# Binder mutations against a CinA C-terminal domain

The target is the competence/damage-inducible CinA C-terminal domain protein from Pseudomonadota.

Target sequence: MTPDTSDTALRGLAERLGEAARINHHMLVTAESCTGGWIAKTLTDIAGSSAWFGCGIVAYSYEAKQSLLSVRPQTLEQYGAVSRETVIEMVSGALANTGATIAVAVTGIAGPGGGTDDKPVGTVWIAWKRRGGYPMAEVFHFDGDREAVRRKTVAAALHAMQSLTG

Starting minibinder: SREEAEKAFNFFVDLYKSFDSPEDFYEYVKENKDAIKEEFKEIYKGYDDKDFETFLQYLEYYIAEDEYAARR

A model of the two together, with the target as the first chain:
Amino acid sequence: MTPDTSDTALRGLAERLGEAARINHHMLVTAESCTGGWIAKTLTDIAGSSAWFGCGIVAYSYEAKQSLLSVRPQTLEQYGAVSRETVIEMVSGALANTGATIAVAVTGIAGPGGGTDDKPVGTVWIAWKRRGGYPMAEVFHFDGDREAVRRKTVAAALHAMQSLTG
Amino acid sequence: SREEAEKAFNFFVDLYKSFDSPEDFYEYVKENKDAIKEEFKEIYKGYDDKDFETFLQYLEYYIAEDEYAARR
């Protein structure tokens, strides 16, 4: 079954997440690489989102991951940008550097190039975390072209943050 | 397991809260690393040294995120 990642479906996910965040008094932060800001865009499409969304960080380069999200140079050197270790540092840095209560971070290979045997195109690591909580992380292997991988990443990130609102 | 790692994390978060300051807790951790490692092993059954270093890293994230600690 192919998940629905249409603009309408993504907007619906953002509306439900925003309502849950408002009710449970959460402030969201996003840390994005391969999605280029699409998670934050989807959230800010919702009128009134400033009540529950405070900051979106697009950390596309190694340097930006280090300077904006406090990702360690050693982690990038040893594991690369698309890794459990990097995405956990991204999500933790997003919380440590902002006043948010829930964070999501994504890093991956949207394609069409950039894949390897170990990390083929469509490989995306997503981490999600409450302020003061234990970080969660999962790897996804999304099918489709660059846009499909990015859309599926947005949907998965919204679902991951939703799981933390209760 | 992840559940065991989270239990260990929560145990030491509670311990941190018993200290008057982050500096006192950092000094405790520095001076008692072997004892903390043994306590971690009691909770986290699949232990290895990388898991302990990862645990210490996550604890440092907690302290940085704690609003009270970050204000000090």

None of these binders has been made or tested, so all structures and binding effects are predictions.

## Round 1: Y61R

The starting design is our first template, the best design so far. Its Y61, in helix 3, rests against E89 and S92 on a target helix. As a result of Y61R, predicted affinity decreases sharply. The model finds no reliable binding arrangement. Arginine could in principle pair with target E89, but this surface may need a flat ring.

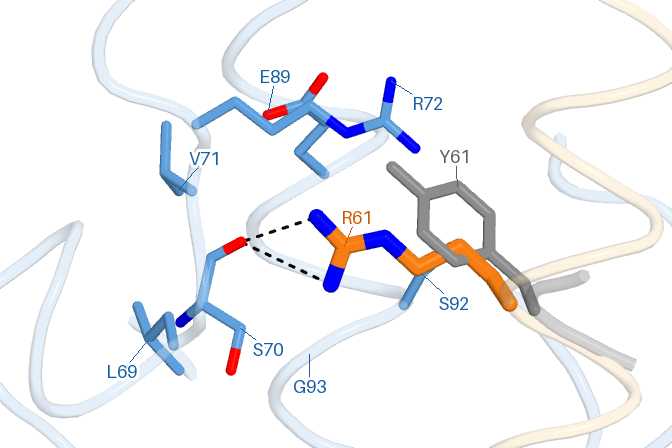
Y61R near target E89 and S92, with the old side chain gray, the new one orange and target residues blue. Dashes in these pictures mark polar contacts in a single prediction; the description keeps to bonds found in a majority of the models.

## Round 2: Q57H/Y61H

In binder helix 3, Q57 hydrogen-bonds to target E89, and Y61 lies against E89 and S92. Under the Q57H/Y61H variant, interaction with the target is predicted to be essentially unaffected. H57 leans on target R72, H61 touches and hydrogen-bonds to S92, and binder K50 loses its salt bridge to target E85. Gains and losses may cancel, and the template stays.

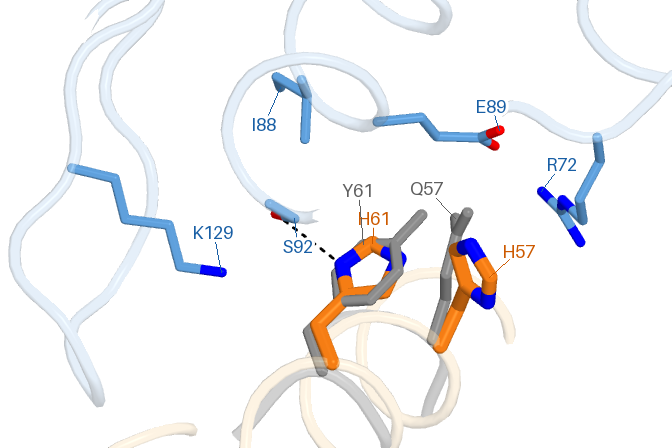
Q57H/Y61H with target R72, E89 and S92.

## Round 3: A5L/Y61F

A5, in binder helix 1, touches the target's loop residue Y134, while Y61 covers target E89 and S92. Per the model, A5L/Y61F probably does not alter affinity for the target. Both new side chains keep the old partners, suggesting that the hydroxyl at position 61 is dispensable in this template. Neither mutation is kept.

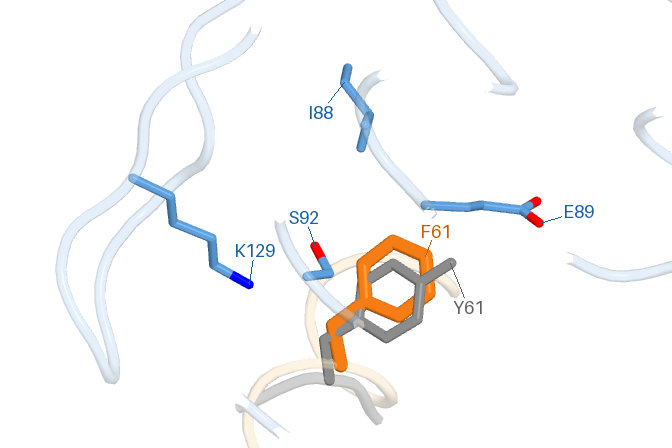
Y61F with target E89 and S92.

## Round 4: R2K/Y62D

R2, in binder helix 1, lies against M136 on a target strand, and Y62, in helix 3, covers target G132. Where R2K/Y62D is made, this binder's predicted affinity slips. No dependable pose emerges. Glycine exposes backbone that a ring can cover better than a short, charged aspartate, though R2K may share the blame.

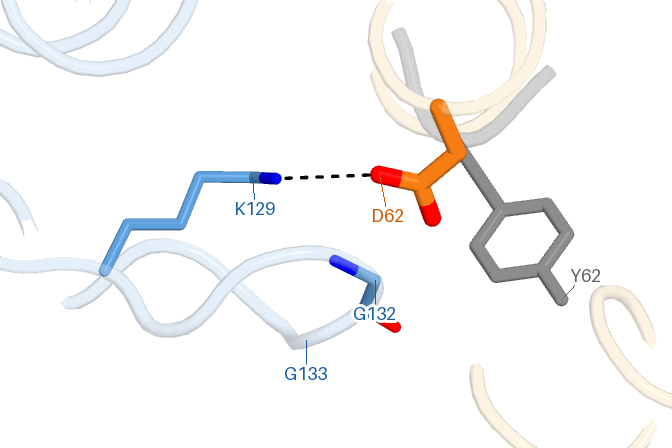
Y62D near target K129, G132 and G133.

## Round 5: A5L

Binder A5, which touches target Y134, now changes alone. In the model, A5L seems to diminish affinity, and the binder has no convincing placement. Leucine was tolerated alongside Y61F, so simple lack of room is an incomplete explanation. Its effect apparently depends on the rest of the sequence.

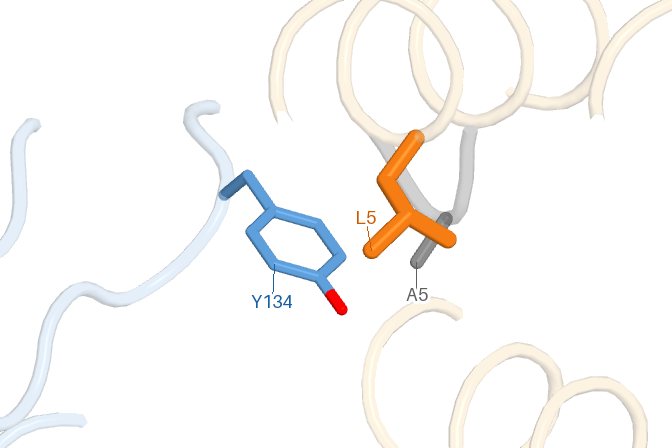
A5L beside target Y134.

## Round 6: R2A/A5V

In binder helix 1, R2 contacts target M136 and A5 contacts Y134. As a result of R2A/A5V, computed affinity decreases. The pose becomes uncertain. Alanine may be too short to reach M136, and branched valine suits helices less well than alanine, but the effects cannot be separated.

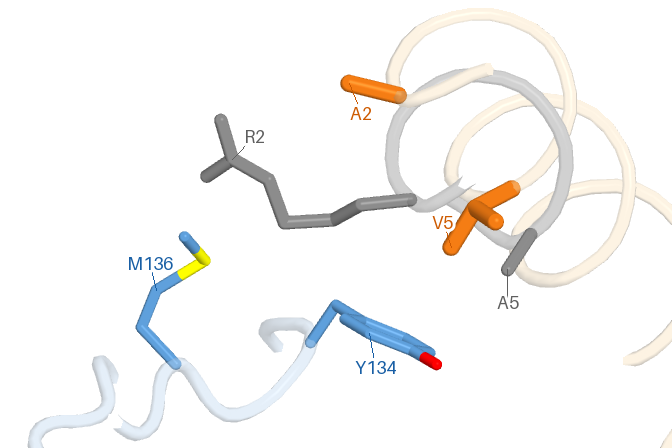
R2A/A5V with target Y134 and M136.

## Round 7: R2Q/K41L

Binder R2 rests on target M136, whereas K41, in helix 2, has no lasting target contact. Under the R2Q/K41L variant, interaction with the target is predicted to be favoured, and both mutations enter the template.

Q2 still meets M136, and L41 stays out of the interface. Binder F55 gains contact with target Y134, while F9 leaves target G133 and the bridge from K50 to target E85 disappears. A neutral side chain may suit the methionine better, or leucine may adjust the binder's fold.

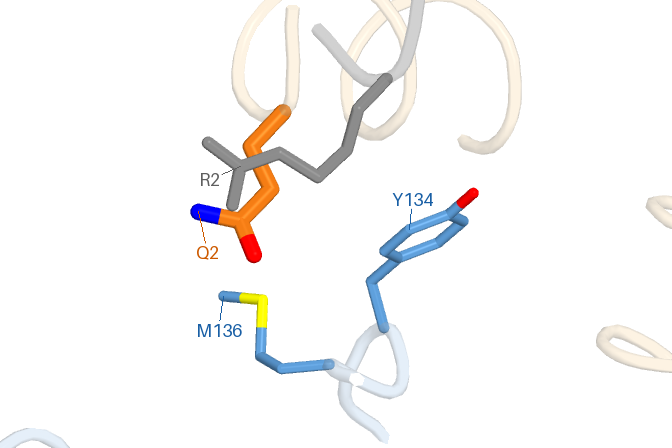
R2Q with target Y134 and M136.

## Round 8: Q2K/A64E

Binder Q2 contacts target M136, and A64, in helix 3, only grazes target A96. Per the model, Q2K/A64E probably lowers affinity for the target. K2 and E64 keep much the same contacts, which leaves the decline unexplained. Both add charge near nonpolar side chains, a possible cost.

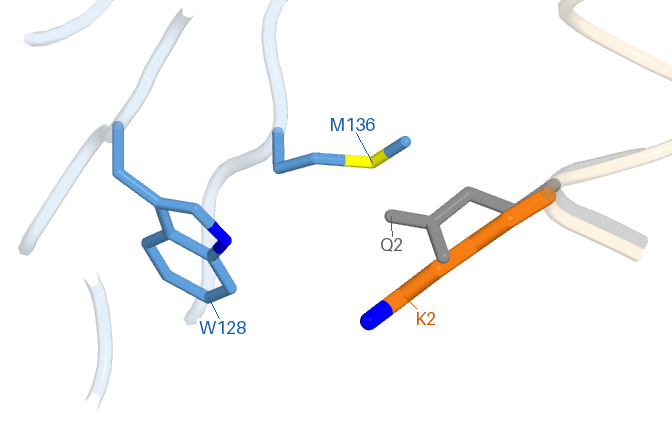
Q2K with target W128 and M136.

## Round 9: E65W/Y68S

Both positions are in binder helix 3. E65 forms a salt bridge with target K129, hydrogen-bonds through backbone atoms with R131 and G132, and lies against L95, A96 and R131. Y68 covers target N97, T98 and G99.

Where E65W/Y68S is made, this binder's modelled affinity falls steeply. No trustworthy complex is found. Tryptophan cannot supply the acid's charge pairing, and serine gives up the ring's broad surface, so either could be responsible.

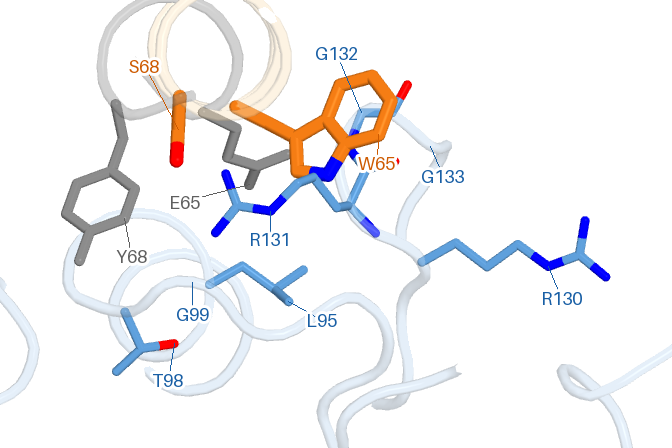
E65W/Y68S laid onto the template's pose, near target L95, T98, G99, R131 and G132.

## Round 10: E39K/A69D

E39, in binder helix 2, makes no sustained target contact, and A69, in helix 3, just brushes target R131. E39K/A69D seems to enhance predicted affinity, and the pair is carried forward.

D69 lies against R131 and forms a salt bridge with it, while K39 stays off the target. Binder R72 gains a hydrogen bond to the backbone of target G99, though it also approaches the like-charged R131. The new bridge is the likeliest benefit, but A69D is not tried alone.

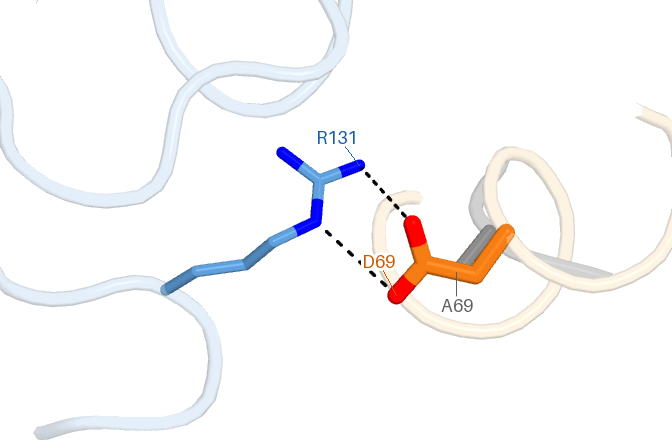
A69D with target R131.

## Round 11: F9Y

F9, in binder helix 1, sits against target Y134. As a result of F9Y, predicted affinity holds. Y9 keeps that contact, touches target G133 and hydrogen-bonds to the backbone of G132 and G133. These bonds may only repay the cost of taking the hydroxyl out of water. The template retains F9.

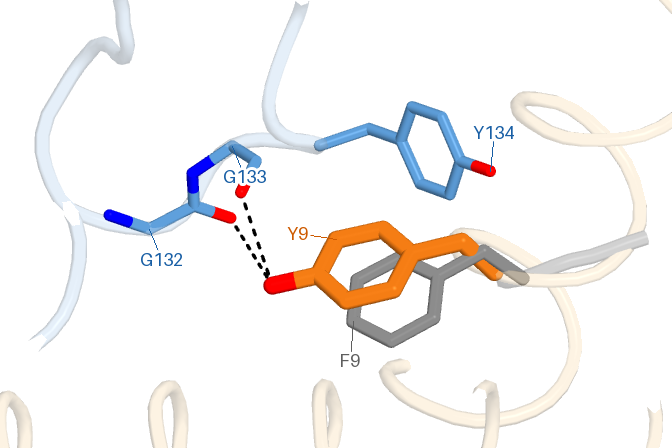
F9Y with target G132, G133 and Y134.

## Round 12: Y62M/E65Q

Binder Y62 covers target G132, and E65 engages K129 and the neighbouring loop backbone. Under the Y62M/E65Q variant, interaction with the target is expected to be strongly disfavoured. The model cannot place the binder with assurance. Glutamine keeps glutamate's shape without its charge, which points to the K129 bridge, but losing the ring at position 62 could also matter.

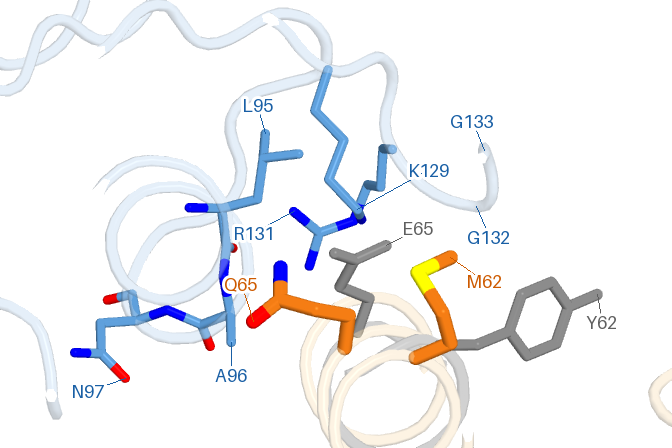
Y62M/E65Q laid onto the template's pose, near target K129, R131 and G132.

## Round 13: K50Y

K50, in binder helix 3, makes only glancing contact with target Y79. Per the model, K50Y probably lowers affinity for the target. Y50 merely skims Y79 and E85. Binder F55 leaves target Y134, F9 regains G133, and Y68 shifts its hydrogen bond from the backbone of target G99 to that of T98. The ring seems to find no useful seat, and lysine may better suit the nearby acidic E85.

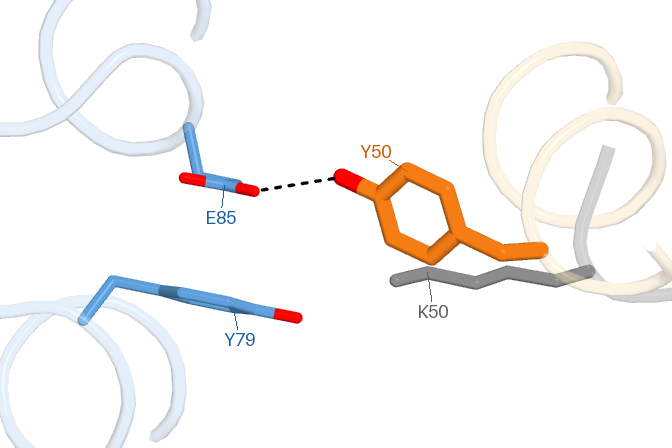
K50Y with target Y79 and E85.

## Round 14: N10Q/A70R

Neither N10, in binder helix 1, nor A70, in helix 3, has a persistent target contact. Where N10Q/A70R is made, this binder's predicted affinity is preserved. The new residues also stay clear of the target, which probably explains their small effect, although binder Y68 loses its hydrogen bond to target G99. The template is unchanged.

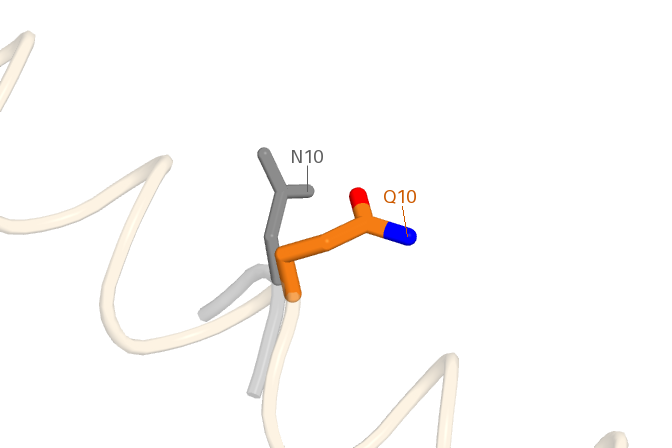
N10Q, with no target residue near enough to draw.

## Round 15: D69P/R72N

Binder D69 pairs with target R131. Binder R72, in the terminal loop, touches and hydrogen-bonds to target G99, close to R131. In the model, D69P/R72N seems to diminish affinity greatly.

Neither replacement holds on to the target. Binder E65 no longer leans on R131, Y68 loses its bond to G99, and F55 leaves Y134. Renewed contacts from binder F9 to G133 and K50 to E85 do not compensate. Proline removes the acid and may distort the end of helix 3, while asparagine has less reach than arginine.

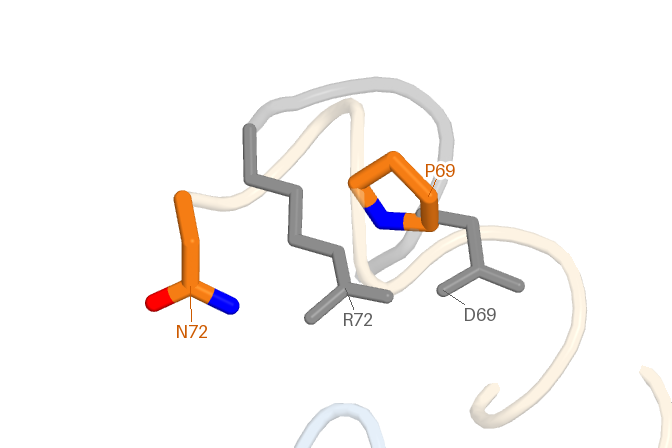
D69P/R72N, with the old binder laid onto the new pose and no target residue near enough to draw.

## Round 16: Y61R/R72K

In this template, binder Y61 rests on target S92, and binder R72 bonds to the backbone of target G99. As a result of Y61R/R72K, computed affinity decreases sharply. No credible pose remains. Y61R alone did similar damage in round 1, so it may suffice here, and we learn little about R72K.

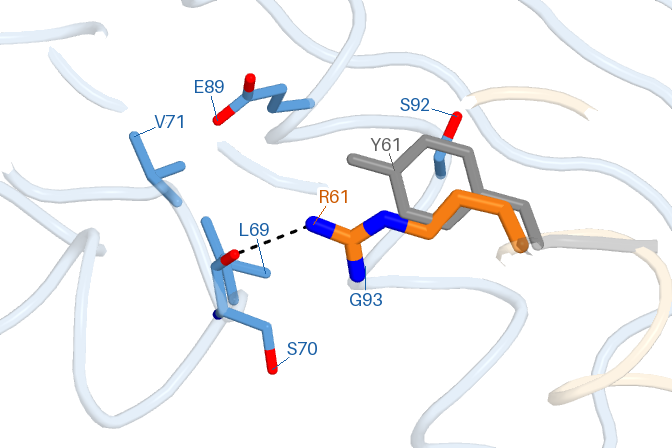
Y61R near target S70, E89, S92 and G93.

## Round 17: Q57I

Binder Q57 leans on target R72 and hydrogen-bonds to target E89. Under the Q57I variant, interaction with the target is predicted to be strongly favoured, and this becomes the template.

I57 keeps the contact with target R72 but cannot bond to E89. Binder Y61 now hydrogen-bonds to E89 and the backbone of target S70, and also touches G93. Binder E60 loses its salt bridge with target R72. Isoleucine plausibly suits the arginine's hydrocarbon stem while freeing E89 for the tyrosine.

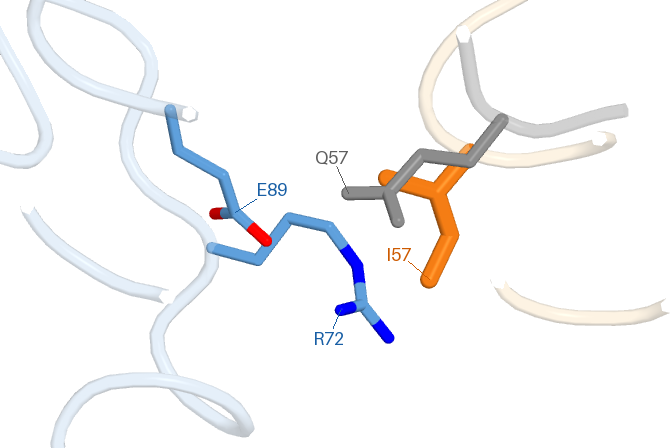
Q57I with target R72 and E89.

## Round 18: I57V

Binder I57 lies against target R72. Per the model, I57V probably does not alter affinity for the target. Valine keeps the contact, suggesting that branched, nonpolar character matters more than the extra carbon. I57 stays in the template.

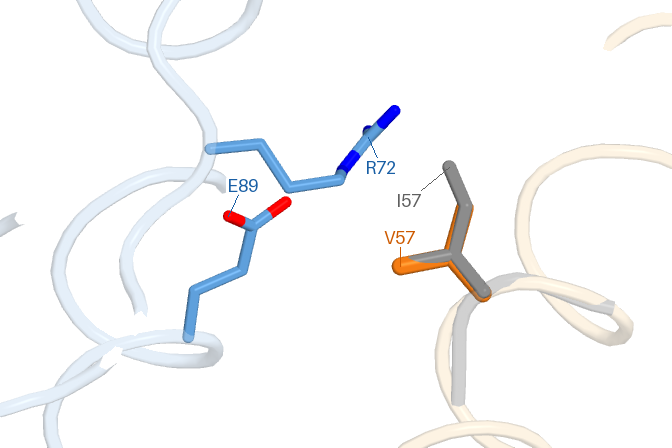
I57V with target R72 and E89.

## Round 19: E6S/F9H

In binder helix 1, E6 and F9 both press against target Y134. Where E6S/F9H is made, this binder's predicted affinity drops steeply.

S6 hardly reaches Y134, although H9 touches G133 and Y134 and hydrogen-bonds to the backbone of G132. Binder F55 loses Y134, I57 loses target R72, and Y61 loses its bond to S70. Thinner packing around Y134 may loosen the whole interface, but neither mutation can be singled out.

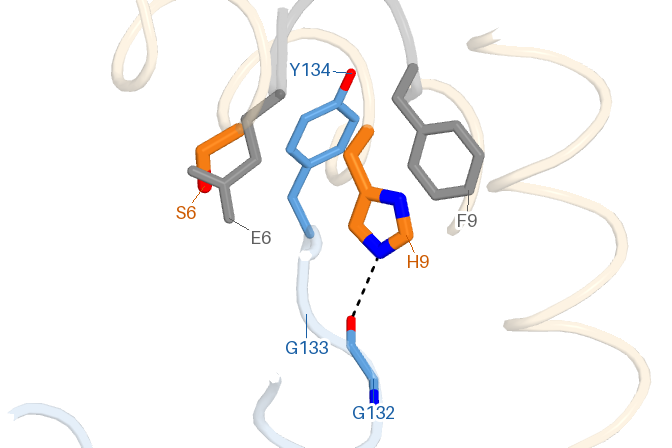
E6S/F9H with target G132, G133 and Y134.

## What the target wants

The best design comes from round 17 and carries R2Q/E39K/K41L/Q57I/A69D. Its predicted binding is far better than that of the start, and its interface is modelled with confidence.

Final sequence: SQEEAEKAFNFFVDLYKSFDSPEDFYEYVKENKDAIKEKFLEIYKGYDDKDFETFLIYLEYYIAEDEYDARR

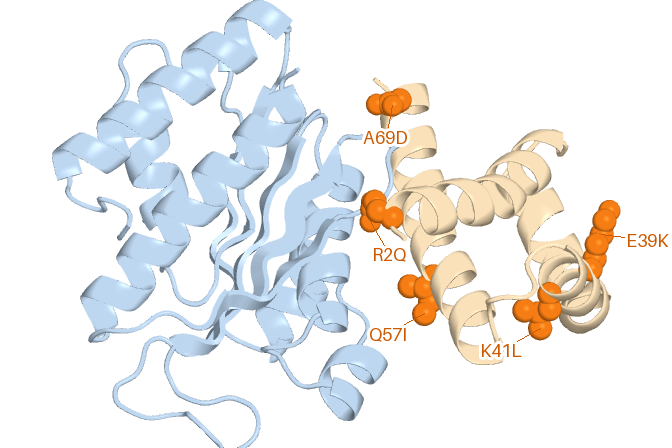
The final complex, with the target pale blue, the binder pale orange and side chains that differ from the start as orange spheres.

The predictions favour an interface carried mainly by binder helix 3. Position 57 wants a branched, nonpolar side chain against target R72, the clearest gain from a single mutation. Position 61 wants a ring over target E89 and S92. Phenylalanine and histidine are tolerated in early paired mutations, but the final pose uses tyrosine's hydroxyl. Acids at binder positions 65 and 69 meet target K129 and R131, while Y62, Y68 and binder R72 cover the target's loops at G132 and G99. Support for these last five positions comes from contacts and paired mutations.

Target Y134 gathers binder A5, E6, F9, F55 and Y58, with Y58 also reaching I88 and P135. Here the model favours a small residue at position 5 and phenylalanine or tyrosine at 9. Nearby, neutral Q2 lies against target M136.

The predictions argue against arginine at binder position 61, tyrosine at 50, proline at 69, losing the acid at 65, and thinning the packing around target Y134. Extra hydrogen bonds alone do not guarantee better predicted binding.